The binder covers a surface of rat S100-G, a small calcium-binding protein, formed by helices and the loop residues beside them. Leucines and phenylalanines lie there among small polar and charged side chains.

Target sequence: SAKKSPEEMKSIFQKYAAKEGDPNQLSKEELKLLIQSEFPSLLKASSTLDNLFKELDKNGDGEVSYEEFEVFFKKLSQ

Starting minibinder: DLRRRVRRLGERSPEMREQADIFLEWLREKEGPLSEEERRRGLSEARFLREFYLDEARRASGEEARKNLEMAELLAVMARIVRQ

The two are predicted to dock like this:
Amino acid sequence: SAKKSPEEMKSIFQKYAAKEGDPNQLSKEELKLLIQSEFPSLLKASSTLDNLFKELDKNGDGEVSYEEFEVFFKKLSQ
Amino acid sequence: DLRRRVRRLGERSPEMREQADIFLEWLREKEGPLSEEERRRGLSEARFLREFYLDEARRASGEEARKNLEMAELLAVMARIVRQ
């Protein structure tokens, strides 16, 4: 099945967030690696990921929380 | 031919070229008709991204708005291909 449980999604998120810095936050490069490695999809375009990251990073601090990422993926799964 | 249109749209900017190249490579890898699940996922992704770029265009002006609208156009053509 292509659908992932919340527990699986959290584990994947933490795998990539833990590469550098805060394990509860994804940087832009960590998000890109996560998408490219785990989701064989149209989302792999680097420029699209840059734009999406900017939208998700509402605080402008260069990081995306799991909660923000989860909302995005739930919308994509509809 | 819609695939030829995707290639031409990709010539408009480096960002559009990247998106177009990834999509066309994805199609090439299938070699046959898309499975039902592949079609659903592809349509969902293309429609989501089109809406994303339309929303970005509404928040922008001038050149930035135009660039976002062009990306939305590319995503719309991609969705048409996947629906076939």

All structures and binding effects here are calculated, and only experiments could confirm them. Each round makes one or more swaps in the binder and compares the result with the running best, initially the starting design.

## Round 1: position 18

E18->S, in binder helix 2, lowers predicted affinity. Serine is shorter than glutamate and uncharged, but neither design can be placed reliably on the target, so contacts cannot explain the drop.

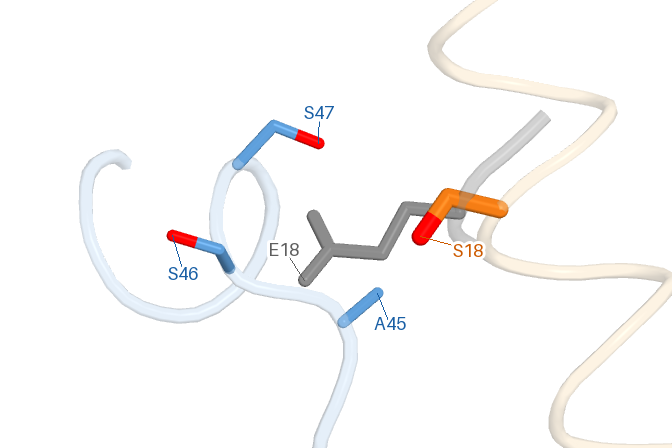
E18->S near target A45, S46 and S47, with the old side chain gray, the new one orange and target residues blue. In every panel, a dashed line is a polar contact in that particular model; a bond that most other predictions lack is treated as absent in the text.

## Round 2: positions 22 and 56

I22->V + E56->R comes out far ahead in the prediction and becomes the running best. The binder now takes a defined position. Its V22, in helix 2, rests against target L42, K44 and A45, while its R56, in helix 3, hydrogen-bonds to target N51 and forms a salt bridge with target E55. The charge reversal plausibly turns repulsion into attraction, although neither swap can be credited alone.

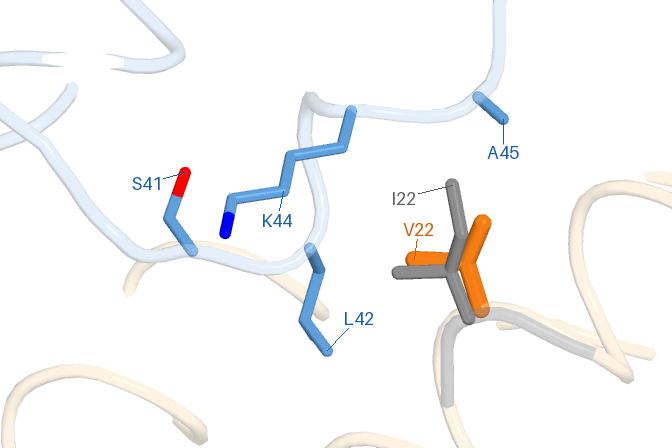
I22->V beside target S41, L42, K44 and A45.

## Round 3: position 52

F52->L, in helix 3, leaves predicted affinity about level and is not kept. Phenylalanine lies against target N51, L52 and E55, and leucine retains the latter two. Binder Y53 gains contact with target N51, which may compensate.

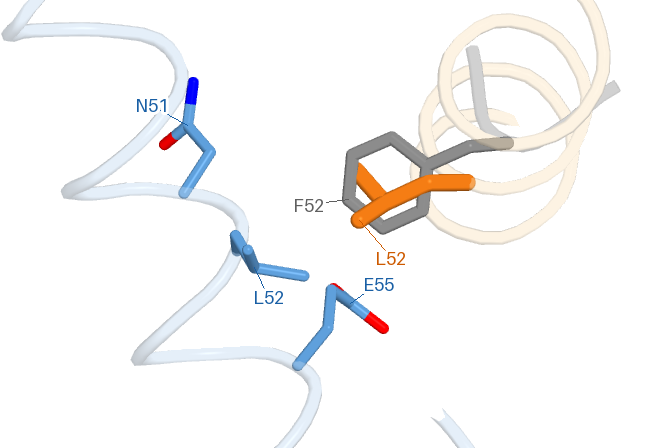
F52->L with target N51, L52 and E55.

## Round 4: positions 18 and 19

With E18->M + Q19->M, the design is expected to be a far weaker binder. Binder E18 hydrogen-bonds to the backbone of target S46 and S47 and to the S47 side chain, while binder Q19 bonds to the target's L42 backbone and T48. Methionines cannot replace these bonds, which may be why the binder loses its defined placement. The effects of the two swaps cannot be separated.

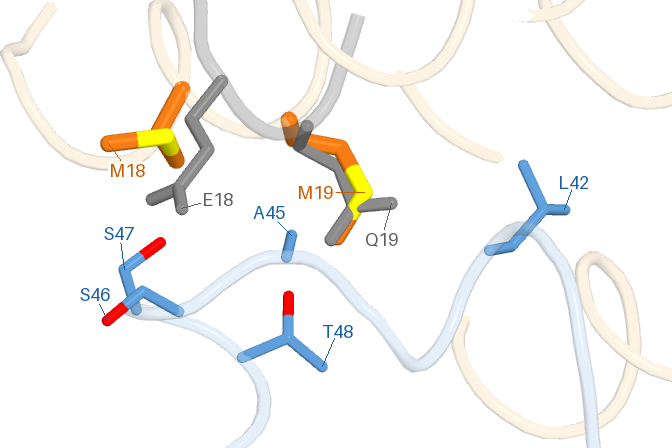
E18->M + Q19->M near target L42, A45, S46, S47 and T48.

## Round 5: position 22

V22->S ranks about the same, so valine stays. Serine only grazes target L42, K44 and A45, where valine fits closely. That packing appears dispensable, though new hydrogen bonds from binder W26 and S44 to the target backbone may offset its loss.

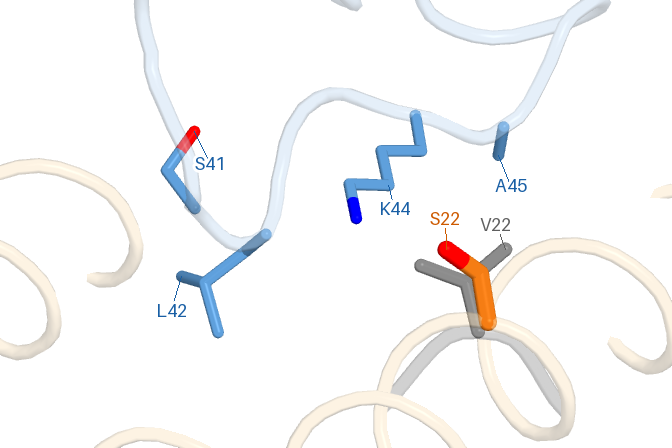
V22->S beside target S41, L42, K44 and A45.

## Round 6: position 52

Predicted affinity is far lower with F52->I. The ring's contacts with target N51, L52 and E55 give way to an uncertain binding arrangement. Since leucine is tolerated, the likely problem is shape: isoleucine branches next to the backbone and may fit this helical site poorly.

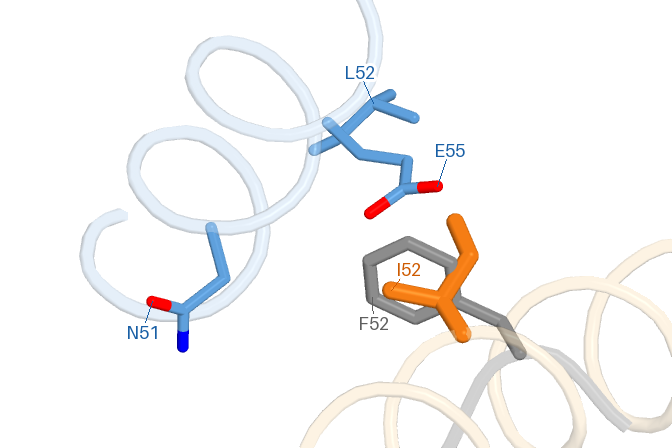
F52->I with target N51, L52 and E55.

## Round 7: position 45

E45->L, in helix 3, comes out behind in the prediction. Glutamate touches target S41, L42 and L76 and hydrogen-bonds to the L42 backbone. Leucine loses that bond and meets target F39, L42, L43 and L76, while binder F23 loses contact with target L42. The patch is hydrophobic, but leucine may be the wrong size for it.

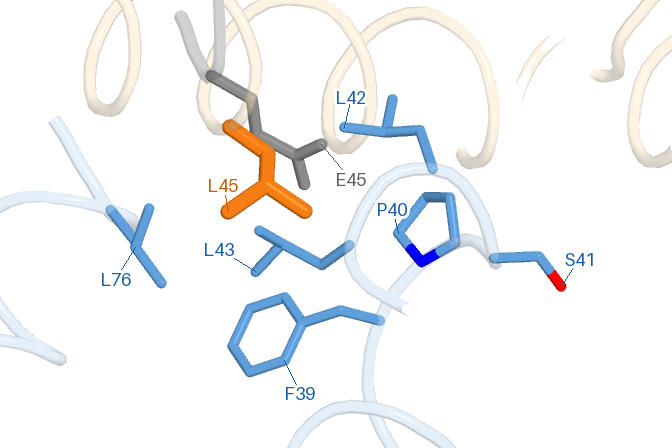
E45->L among target F39, P40, S41, L42, L43 and L76.

## Round 8: position 59

R59->N, in helix 3, makes little difference to predicted affinity, and arginine is retained. Asparagine gives up the salt bridge to target E55 and finds no lasting partner. That bridge seems secondary, perhaps because binder R56 pairs with the same glutamate.

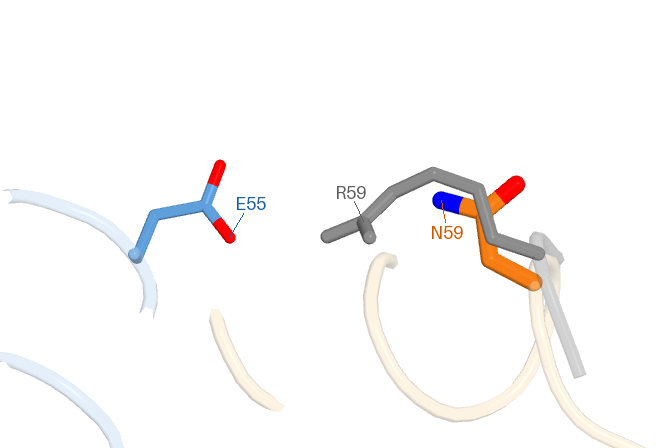
R59->N near target E55.

## Round 9: position 42

G42->A, in helix 3, ranks slightly higher and is carried forward. Both residues only brush target L42, so contacts do not explain the gain. Alanine favors helices more than glycine does and may steady this one.

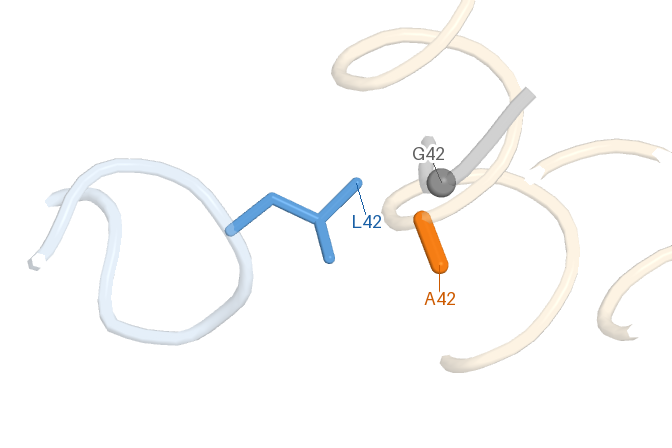
G42->A beside target L42.

## Round 10: position 18

E18->Q falls far behind in the prediction. Glutamine keeps glutamate's contacts with target A45 and S46 and its hydrogen bonds to S47, but not the bond to the S46 backbone. Binder S44 also loses its bond to the backbone of target L76. A carboxylate, which accepts hydrogen bonds at both oxygens, may suit these backbone groups better, though the local change is modest for so large a drop.

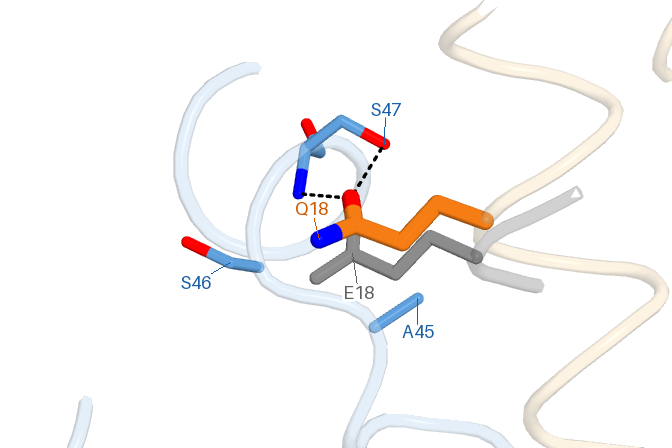
E18->Q near target A45, S46 and S47.

## Round 11: position 45

E45->H is expected to give a weaker binder. Histidine keeps a hydrogen bond to target S41, adds contact with target L43 and trades the backbone bond at target L42 for one at L76. Meanwhile, binder S44 loses its bond to target L76, and binder F48 parts from target F72 and L76, suggesting that the ring crowds its neighbors.

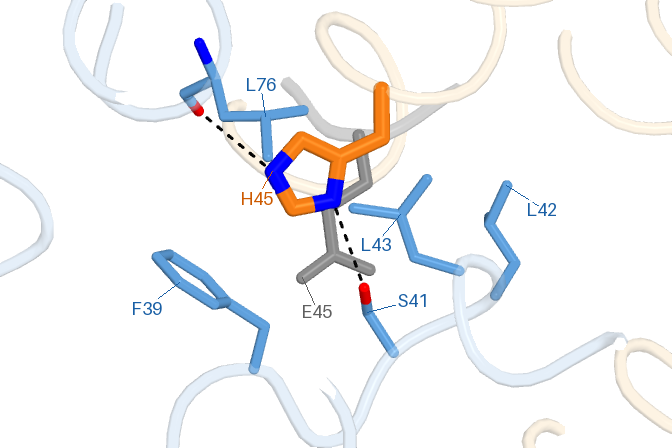
E45->H among target F39, S41, L42, L43 and L76.

## Round 12: position 45

Predicted affinity is slightly higher with E45->V, which joins the running best. Valine gives up glutamate's hydrogen bonds to target S41 and L42 and nestles among target P40, L42, L43 and L76. Binder R41 also gains a bond to the backbone of target E38. Given the leucine result, compactness probably matters alongside hydrophobicity.

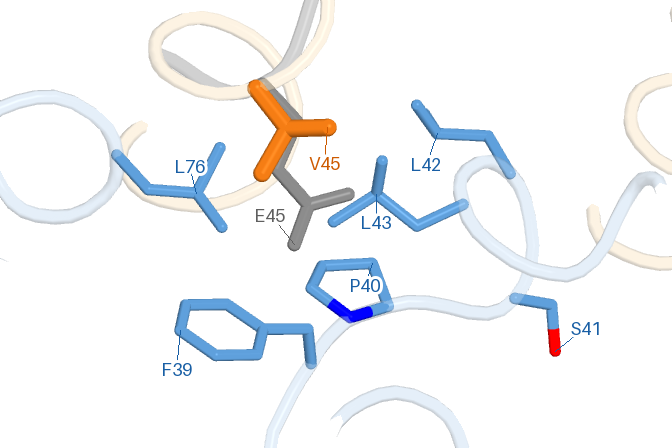
E45->V among target F39, P40, S41, L42, L43 and L76.

## Round 13: position 19

Q19->E, in helix 2, comes out about even in the prediction and is not adopted. Glutamate preserves the contact with target A45 and the hydrogen bond to target T48. The bond to the target's L42 backbone disappears, presumably for lack of an amide donor, at little apparent cost.

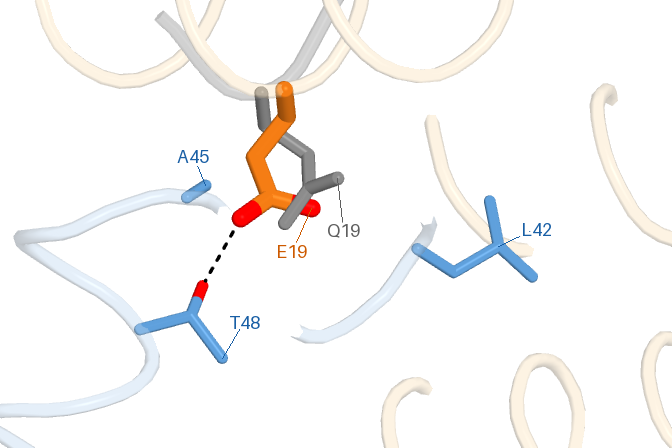
Q19->E near target L42, A45 and T48.

## Round 14: position 45

V45->F ranks lower. The ring reaches target F39 and F72 and keeps L43 and L76, but loses valine's contacts with target P40 and L42. Binder F48 also separates from target L52, and binder R56 loses its salt bridge, so the added bulk may shift helix 3.

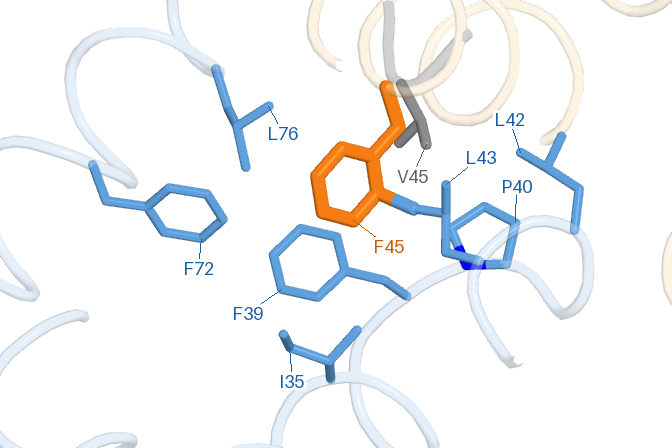
V45->F among target I35, F39, P40, L42, L43, F72 and L76.

## The resulting design

The best design overall carries I22->V + G42->A + E45->V + E56->R. It ranks far higher than the start, and its interface is modelled with moderate confidence.

Final sequence: DLRRRVRRLGERSPEMREQADVFLEWLREKEGPLSEEERRRALSVARFLREFYLDRARRASGEEARKNLEMAELLAVMARIVRQ

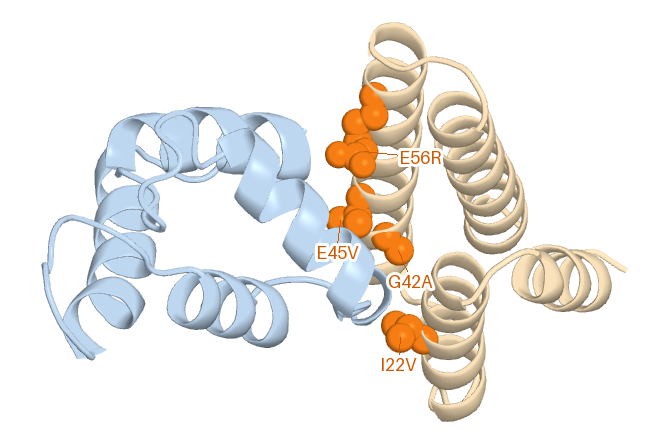
The final complex, with the target pale blue, the binder pale orange and side chains that differ from the start as orange spheres.

On binder helix 2, the predictions favor glutamate at position 18, hydrogen-bonded to target S46 and S47. Positions 19 and 22 are more forgiving, accepting glutamate and serine respectively.

On helix 3, they slightly favor alanine at 42 and a compact valine at 45, which joins binder F48 and L49 in covering the target's hydrophobic patch. Position 52 takes phenylalanine or leucine. Arginine at 56 complements target E55, although its benefit is seen only together with valine at 22, and a second arginine at 59 appears optional. The predictions argue against replacing binder E18, even with glutamine, against isoleucine at 52, and against leucine, histidine or phenylalanine at 45.